# Mutations in a minibinder against holo-[acyl-carrier-protein] synthase

A lone tryptophan marks this site on the holo-[acyl-carrier-protein] synthase of *Leuconostoc citreum*. It belongs to a hydrophobic patch of phenylalanines and isoleucines, bordered by acidic residues and a glycine-rich loop. The starting design is a 70-residue minibinder that meets this surface with two helices. All structures and outcomes here are computed, and none of the binders has been made or assayed.

Target sequence: MIIGIGNDTEAISRVGQIVARQTKFMDSILTPAEREQALERKGKHFHEFVAGRFSAKEAFSKATGYGIGEKVHWHDIEILNEPNGRPIMQVKNFRYKTYVAITHSGDFVNTVVIIERLTILERLSLKFFPKRGVL

Starting binder sequence: PADAADDADVYAFMKRLFRRRVRQIRRRNGFFNSRRDRRRFRRRVRRAFRHFKRNFGDFFDDAFYASFLN

Modelled complex:
């Protein structure tokens, strides 16, 4: 059962300006693992990556209806690329499924986040096998 | 040096982001029917200010903050 959906659009060049001028922005937004993936990229691809992660976390905030800093903080949300380039969102201490799509065209990144209720079986799995944890 | 316009763009971005936070708080708080509702809204906006300051630094003067506490 889908319980939330949110989207966001950000200008890649504007995020690049923020990163260049506000040295704490990247560290405040990105987890250490996300920062490592960002730093594997250069030029426009670096700014695209950071903009994508910022935008995806904003889309998550819209999907929950809570601003980041209320119940979930920037570093509680982690989006890492799998080897095939697919972004996977995981949220610390969040007992719902999250799905993310990140696309870019020209100077813009577009993101969508969907939040889905865990099934009864999935809830029971977390109760009895918490080390598997997050879906 | 010529970065004064770029600093204004950073400030404008942070203002837009904070306005988004307040808009989210307003939607969740609903229509103000009591002094209790107004106090709850103000408390949540103050928390949002603290979160912003902790993560991004002190961008906002008191007039900007006060504009949300009506």
């Amino acid at each position: 059962m889908i319980i939330g959906i949110g989207n966001d659009t950000e200008a890649i060049s504007r995020v690049g300006q923020i990163v260049a001028r506000q040295t704490k922005f990247m560290d405040s937004i990105l987890t250490p693992a996300e920062r490592e993936q960002a730093l594997e990229r250069k030029g426009k691809h670096f700014h695209e990556f950071v903009a994508g992660r910022f935008s995806a976390k904003e889309a998550f905030s819209k999907a929950t209806g809570y601003g980041i800093g209320e119940k979930v903080h920037w570093h509680d949300i982690e989006i890492l690329n799998e080897p095939n380039g697919r972004p996977i969102m995981q949220v610390k201490n969040f007992r719902y499924k999250t799905y993310v799509a990140i696309t870019h065209s020209g100077d813009f990144v577009n993101t969508v986040v969907i939040i889905e209720r865990l099934t009864i079986l999935e809830r029971l799995s977390l109760k009895f096998f918490p080390k598997r944890g997050v879906l | 040096p010529a970065d004064a316009a770029d600093d204004a763009d950073v400030y404008a971005f942070m203002k837009r982001l904070f306005r988004r936070r307040v808009r989210q708080i307003r939607r969740r708080n609903g229509f103000f029917n009591s002094r209790r509702d107004r106090r709850r809204f103000r408390r949540r906006v103050r928390r949002a200010f603290r979160h912003f300051k902790r993560n991004f630094g002190d961008f906002f003067d008191d007039a900007f903050y006060a504009s949300f506490l009506n």

Each variant is compared with its parent, the best design up to that point.

## p.Asp6Glu/p.Phe13Leu/p.Arg20Met/p.Phe59Glu

In the starting binder, Phe13 rests against target Arg14, Ile18, Phe25 and Phe54, while Arg20 forms salt bridges with target Asp8, Glu10 and Glu58. Binder loop residues Asp6 and Phe59 touch target Arg21 and Gln22, respectively. This variant is predicted to perform far worse than the parent. No reliable bound pose emerges, plausibly because it shrinks a central hydrophobic side chain and removes the charge facing the acidic cluster.

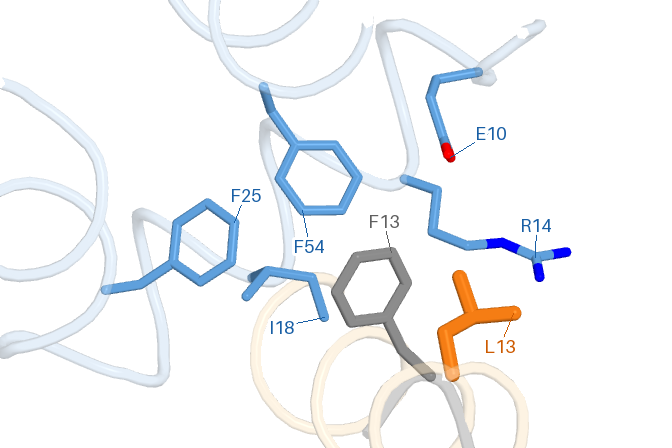
Binder p.Phe13Leu, overlaid on the parent pose, with the old side chain gray, the new one orange, and target Glu10, Arg14, Ile18, Phe25 and Phe54 blue. Throughout, dashed lines are the polar contacts of just the one model drawn; only those that persist from model to model count as bonds in the text.

## p.Phe13Tyr/p.Phe56Ile

Binder Phe13 covers the hydrophobic patch from helix 1, and Phe56 meets target Phe25, Ser28, Ile29 and Trp74 from helix 2. The predicted binding verdict is much worsened, with no dependable placement. The patch may disfavor a buried hydroxyl, the loss of a flat ring, or both.

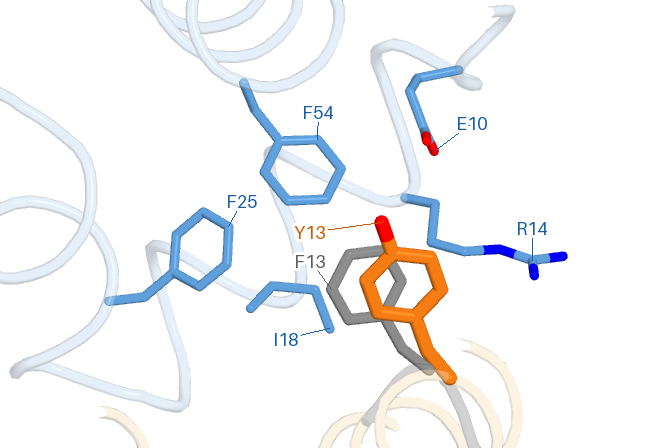
Binder p.Phe13Tyr, overlaid on the parent pose, beside target Arg14, Ile18, Phe25 and Phe54.

## p.Met14Tyr/p.Arg28Asp/p.His51Tyr/p.Phe56Trp

Binder Met14 and Phe56 both touch target Phe25. Along the glycine-rich loop, binder Arg28 contacts target Gly65 and Tyr66, and His51 contacts target Ile68 and Gly69. These mutations yield a binder expected to grip the target far less firmly. Its pose is uncertain, so the charge reversal and the bulk of tryptophan are only possible causes.

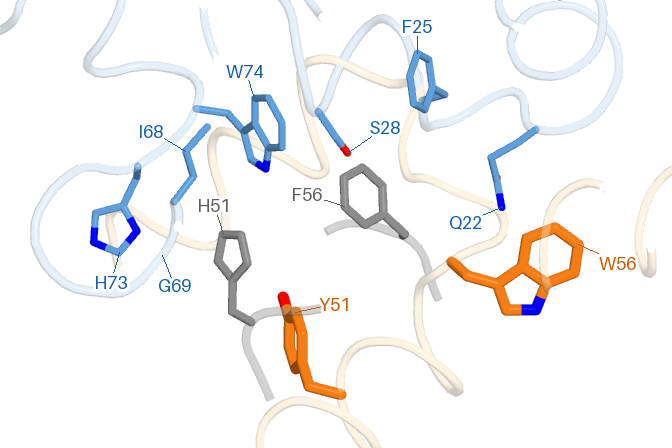
Binder p.His51Tyr/p.Phe56Trp, overlaid on the parent pose, with target Phe25, Ser28, Ile68 and Trp74.

## p.Val10Asn/p.Met14His/p.Ile25Arg/p.Phe59Tyr

Binder Val10 lies against target Ile18 and Arg21, Met14 against target Phe25, and Phe59 against target Gln22, while Ile25 just grazes target Glu70. The combination greatly weakens predicted binding and leaves no credible complex. Every mutation adds polarity, which probably suits the nonpolar surface of target Ile18 and Phe25 poorly.

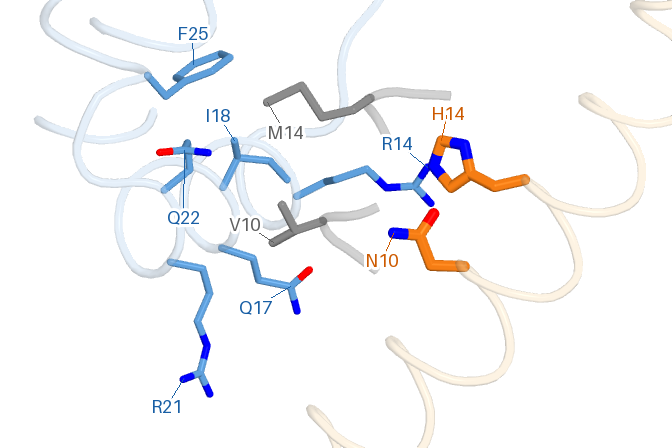
Binder p.Val10Asn/p.Met14His, overlaid on the parent pose, with target Ile18, Arg21, Gln22 and Phe25.

## p.Phe13Gln/p.Arg20Gly/p.Arg28Val/p.Phe56Leu

Binder Phe13 and Phe56 occupy the hydrophobic patch, Arg20 faces the acidic cluster, and Arg28 hydrogen-bonds to target Tyr66. In this mutant, modelled binding is sharply diminished, and the binder cannot be placed with confidence. Aromatic packing and salt bridges are probably lost together, and glycine may also destabilize helix 1.

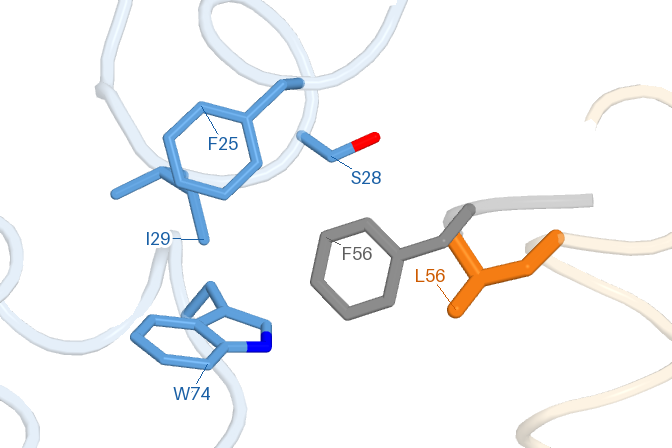
Binder p.Phe56Leu, overlaid on the parent pose, with target Phe25, Ser28, Ile29 and Trp74.

## p.Met14Tyr/p.Arg44Lys/p.Ala48Val/p.His51Tyr

Binder Met14 touches target Phe25, and His51 hydrogen-bonds to the backbone of target Ile68. Binder Arg44 and Ala48 make no lasting contact. This variant's predicted binding is stronger than the parent's, and it becomes the new parent.

Binder Tyr51 lies against target Gly69, His73 and Trp74 and hydrogen-bonds to the Trp74 backbone. Binder Tyr14 reaches target Gln22 as well as Phe25, and Val48 meets target Glu70, although Arg20 loses its bridge to target Glu10. Broader packing may explain the gain. Both tyrosines also appear in the earlier variant with p.Arg28Asp/p.Phe56Trp, which shifts suspicion for that loss toward those two mutations.

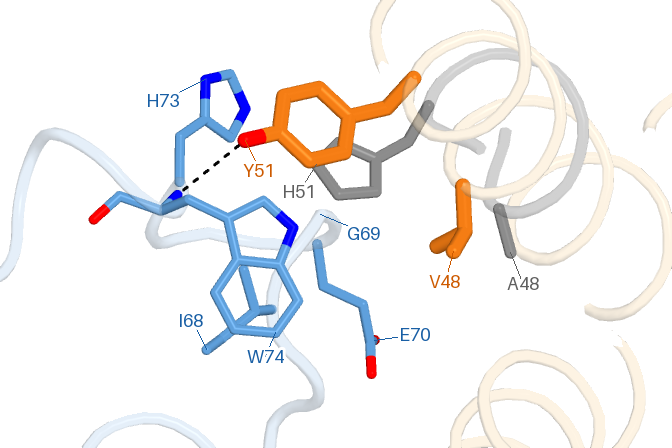
Binder p.Ala48Val/p.His51Tyr with target Ile68, Gly69, Glu70, His73 and Trp74.

## p.Arg28Trp/p.Tyr51His

Binder Arg28 now bonds to the backbone of target Gly65, touches Tyr66 and pairs with Glu70, while binder Tyr51 sits against target His73 and Trp74. The variant is predicted to perform far worse than the parent, and no trustworthy pose results. Tryptophan cannot replace the salt bridge, and the shorter histidine may miss the tyrosine's contacts.

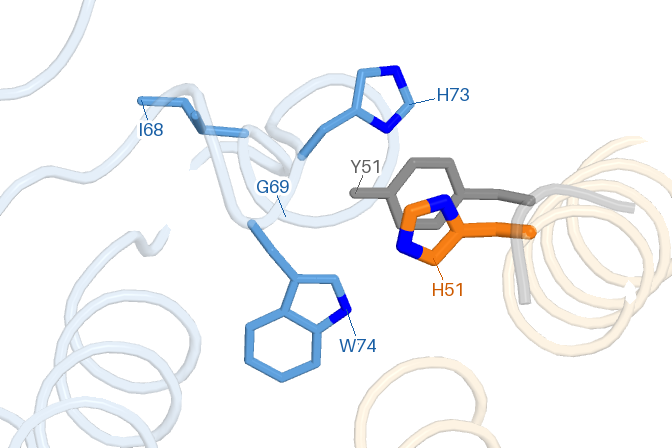
Binder p.Tyr51His with target Ile68, Gly69, His73 and Trp74.

## p.Asp6Thr/p.Arg47Pro

Binder Asp6, in the N-terminal loop, forms a salt bridge with target Arg21, and Arg47 in helix 2 only brushes target Glu70. The computed binding verdict is improved, and both mutations are carried forward.

Binder Thr6 scarcely reaches target Arg21, and Pro47 has no stable contact, so their own contacts do not explain the gain. Elsewhere, binder Ala5, Val48 and Phe52 gain packing against target Gln17, Gly69 and Trp74, respectively, while Phe56 leaves target Ile29. The binder may settle differently, perhaps because proline bends helix 2.

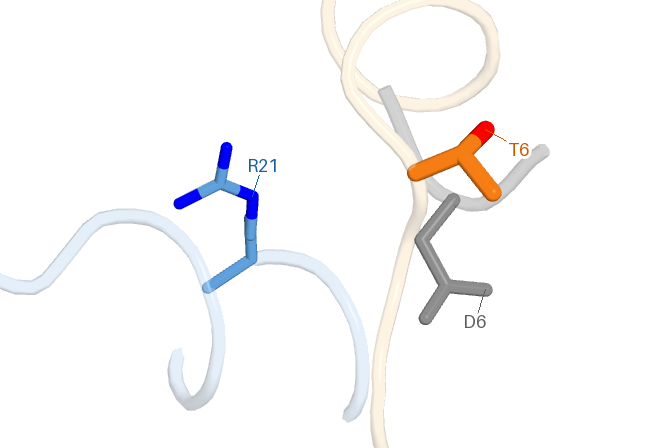
Binder p.Asp6Thr beside target Arg21.

## p.Asp7Ser/p.Leu17Glu/p.Gln24Asn/p.Phe52Asn

Binder Asp7 pairs with target Arg21, and Gln24 bonds to the backbone of target Gly67. Binder Leu17 and Phe52 touch target Phe54 and Trp74, respectively. The mutations yield a binder expected to grip far less firmly, with no well-defined pose. A carboxylate facing target Phe54, near the acidic cluster, is a plausible cause, though it is not tested alone.

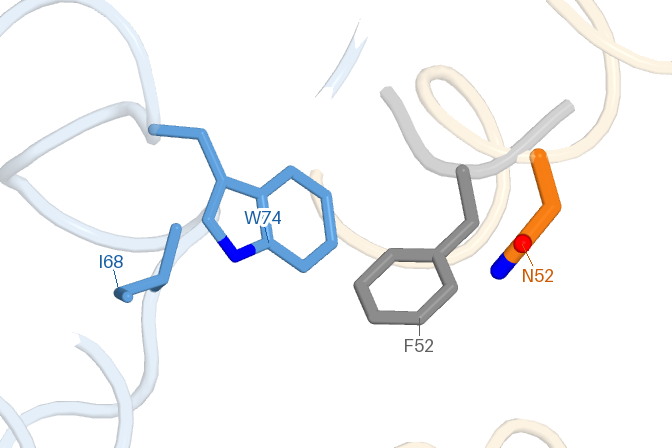
Binder p.Phe52Asn, overlaid on the parent pose, with target Ile68 and Trp74.

## p.Arg40Ala/p.Phe52His

On binder helix 2, Arg40 has no persistent target contact, and Phe52 leans on target Trp74. The pair strengthens predicted binding and is kept.

Binder His52 only skims target Ile68 and Trp74, and Ala40 makes no stable contact. Binder Arg20 regains target Glu10, Phe56 regains target Ile29, and Gln24 switches its hydrogen bond from target Gly67 to Ser61, while binder Asn55 loses one to target Ser28. The benefit may be indirect, through a better overall fit or alanine's preference for helices.

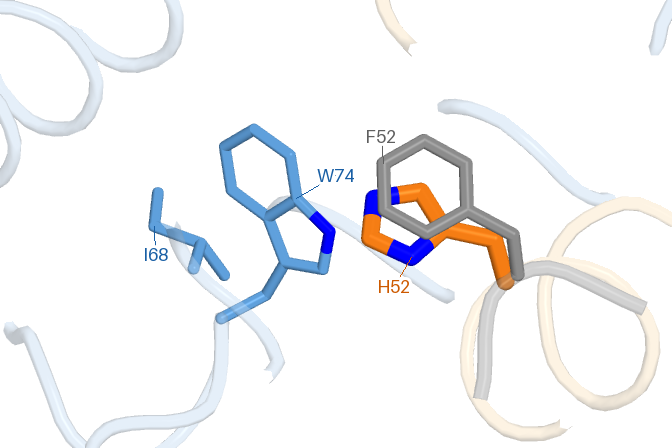
Binder p.Phe52His beside target Ile68 and Trp74.

## p.Tyr14Thr/p.Arg20Lys

Binder Tyr14 rests on target Gln22, and Arg20 bridges target Asp8, Glu10 and Glu58. In this mutant, predicted binding is greatly diminished.

Binder Thr14 hardly reaches target Gln22, and Lys20 bridges only target Asp8 and Glu10. Binder Phe13, Val48 and Phe56 also lose packing against target Arg14, Gly69 and Trp74, respectively. A small, β-branched residue in place of the ring may loosen the interface broadly, but this variant alone cannot separate the two mutations.

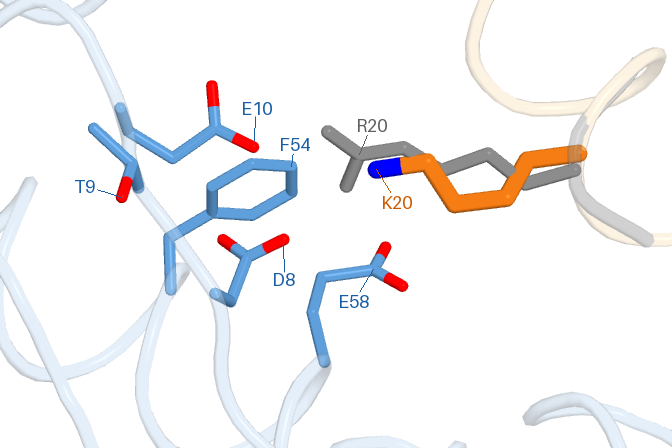
Binder p.Arg20Lys with target Asp8, Glu10, Phe54 and Glu58.

## p.Arg20Lys/p.Arg35Pro

Binder Arg20 engages the acidic cluster, whereas Arg35 in helix 2 has no steady partner on the target. This variant's modelled binding is about level with that of the parent, which is retained.

Binder Lys20 bridges target Asp8 and Glu10 but lies near the like charge of target Lys62. Binder Gln24 gains a bond to the target Gly67 backbone, and Val10 leaves target Ile18. Lysine appears adequate here, which points to p.Tyr14Thr as the likelier cause of the preceding loss.

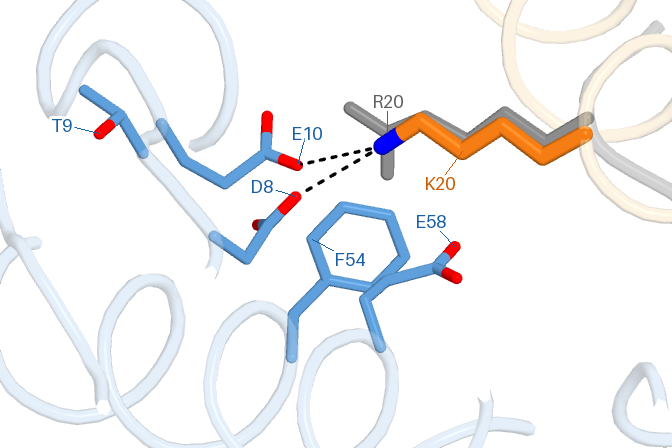
Binder p.Arg20Lys with target Asp8, Thr9, Glu10 and Glu58.

## p.Ala4Asn/p.Leu17Val

Binder Ala4 lightly touches target Gln17, and Leu17 sits against target Phe54 and Trp74. The variant is predicted to perform on par with the parent and is not adopted. Binder Asn4 has no lasting contact, Val17 keeps only target Phe54, and Gln24 gains a bond to the target Gly67 backbone. Position 17 seems to tolerate a smaller side chain that remains hydrophobic.

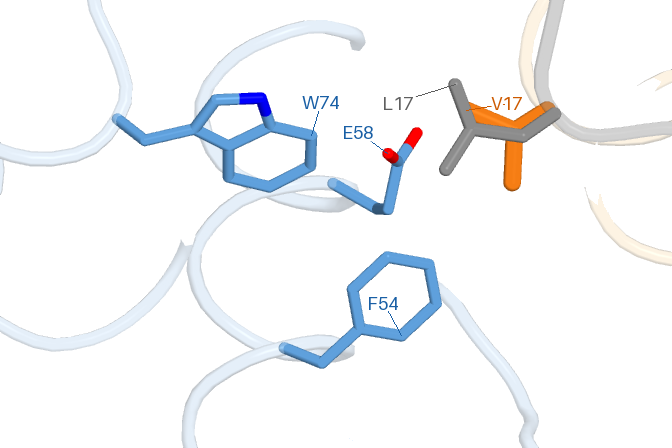
Binder p.Leu17Val with target Phe54, Glu58 and Trp74.

## p.Ala4Pro/p.Ile25Lys

Binder Ala4 grazes target Gln17 from the loop, and Ile25 on helix 1 lies against target Glu70. The predicted binding verdict is much worsened. Lysine might be expected to pair with that glutamate, but no reliable pose appears, and the contacts leave the loss unexplained.

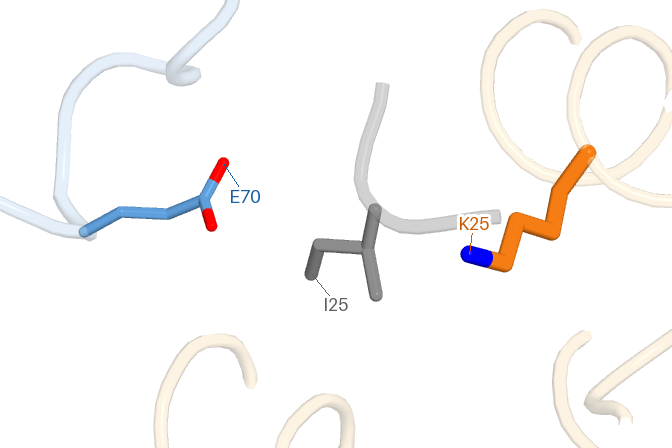
Binder p.Ile25Lys, overlaid on the parent pose, beside target Glu70.

## p.Arg20Lys/p.Arg21Gln

Binder Arg20 bridges the acidic cluster, while its neighbor Arg21 also pairs with target Glu58 and touches target Gly67 and Ile68. The mutations yield a binder predicted to grip more firmly, and it becomes the parent.

Binder Gln21 keeps the loop packing and hydrogen-bonds to target Glu58 and the Ile68 backbone, while binder Lys20 holds target Asp8 and Glu10. Binder His52 gains a hydrogen bond to target Trp74, and Gln24 trades its bond to target Ser61 for packing on Gly65 and Tyr66. Since lysine brings no gain in its other pairings, glutamine is the likelier contributor, perhaps by easing the crowding of positive charge on helix 1, though it is never tested alone.

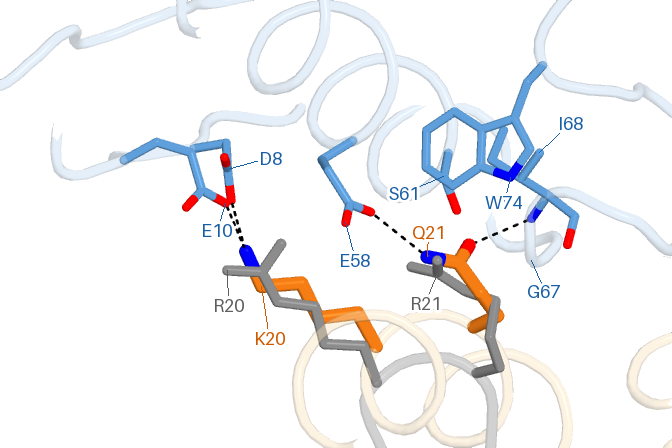
Binder p.Arg20Lys/p.Arg21Gln with target Asp8, Glu10, Glu58, Gly67 and Ile68.

## p.Pro1Gln/p.Leu17Pro

Binder Pro1 makes no regular target contact, whereas Leu17 meets target Phe54 and Trp74. The pair severely weakens computed binding and leaves the pose unresolved. Proline lacks a backbone amide hydrogen and probably distorts helix 1 in the middle of the interface.

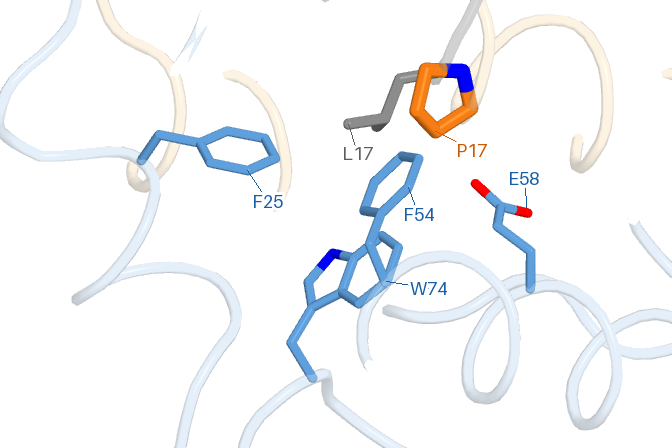
Binder p.Leu17Pro with target Phe25, Phe54, Glu58 and Trp74.

## p.Gln21Asn/p.Ile25Leu/p.Arg28Met/p.Phe59Leu

Binder Gln21 bonds to target Glu58 and Ile68, Ile25 and Arg28 both engage target Glu70, and Phe59 touches target Gln22. In this mutant, predicted binding is heavily diminished, without a convincing pose. Asparagine may be too short to span the glutamine's partners, and methionine cannot make the arginine's polar contacts.

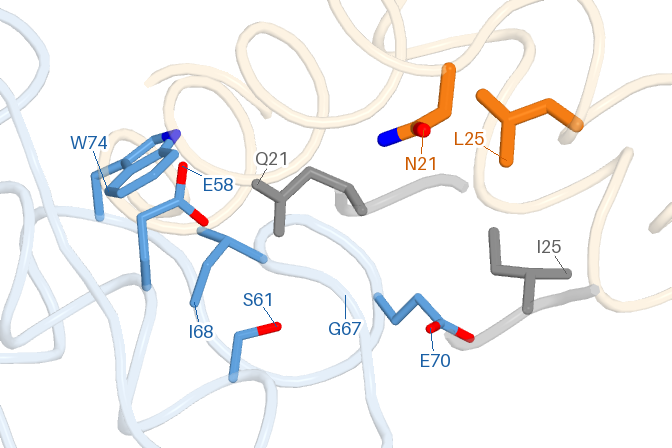
Binder p.Gln21Asn/p.Ile25Leu, overlaid on the parent pose, with target Glu58, Gly67, Ile68 and Glu70.

## p.Gln24Val/p.Arg28Asp

Binder Gln24 lies along target Gly65, Tyr66 and Gly67, and Arg28 engages target Gly65, Tyr66 and Glu70. This variant's predicted binding is weaker than that of the parent, which stays.

Binder Val24 keeps the loop contacts and adds target Ser61 and Lys62, but Asp28 touches only target Gly65, without the hydrogen bond or salt bridge. Those losses, and possible repulsion from target Glu70, probably outweigh the added packing.

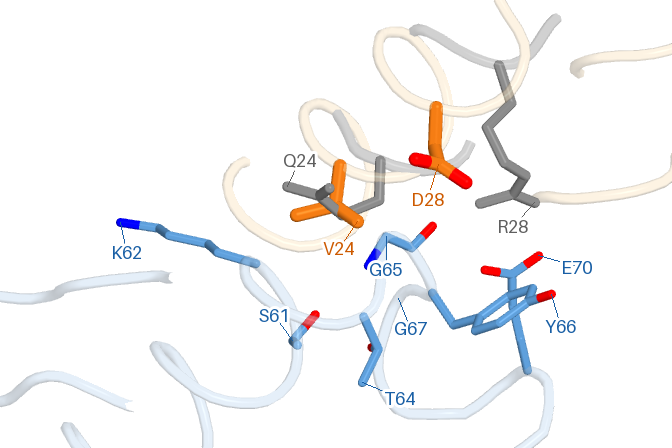
Binder p.Gln24Val/p.Arg28Asp with target Ser61, Lys62, Gly65, Tyr66, Gly67 and Glu70.

## The final design and what the target favors

The best design carries p.Asp6Thr/p.Met14Tyr/p.Arg20Lys/p.Arg21Gln/p.Arg40Ala/p.Arg44Lys/p.Arg47Pro/p.Ala48Val/p.His51Tyr/p.Phe52His. It is predicted to bind far better than the starting design, with a confidently modelled interface.

Final binder sequence: PADAATDADVYAFYKRLFRKQVRQIRRRNGFFNSRRDRRAFRRKVRPVFRYHKRNFGDFFDDAFYASFLN

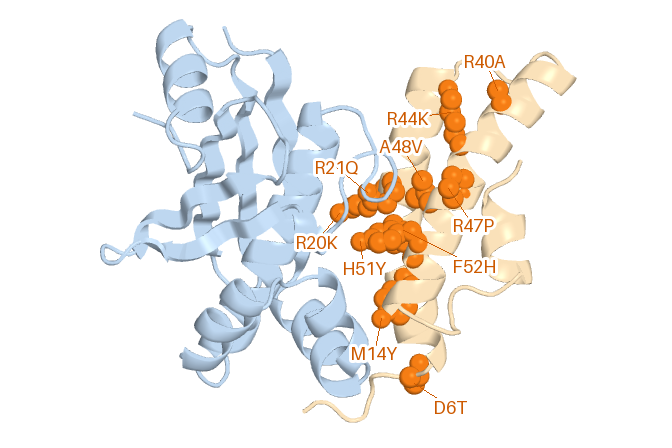
The final complex, with the target pale blue, the binder pale orange and side chains that differ from the start as orange spheres.

The predictions favor a hydrophobic center, with phenylalanines at binder positions 13 and 56 and aliphatic residues at 10 and 17, covering target Ile18, Phe25, Ile29, Phe54 and Trp74. Around it, they favor binder Tyr14 against target Gln22, Tyr51 and His52 beside target Trp74, and Ile25 and Val48 against target Glu70.

At the polar border, they favor arginine or lysine at binder position 20 for target Asp8 and Glu10, glutamine at 21 to link target Glu58 with the loop backbone, and arginine at 28 for target Gly65 and Glu70.

Predicted binding falls in variants that put polar residues in the center, replace either central phenylalanine, remove the positive charge at binder position 20 or 28, shrink Tyr14 to threonine, or place proline at 17. Prolines at binder positions 35 and 47, which make no stable target contact, appear tolerated. Because every variant combines mutations, each single-position preference remains an inference.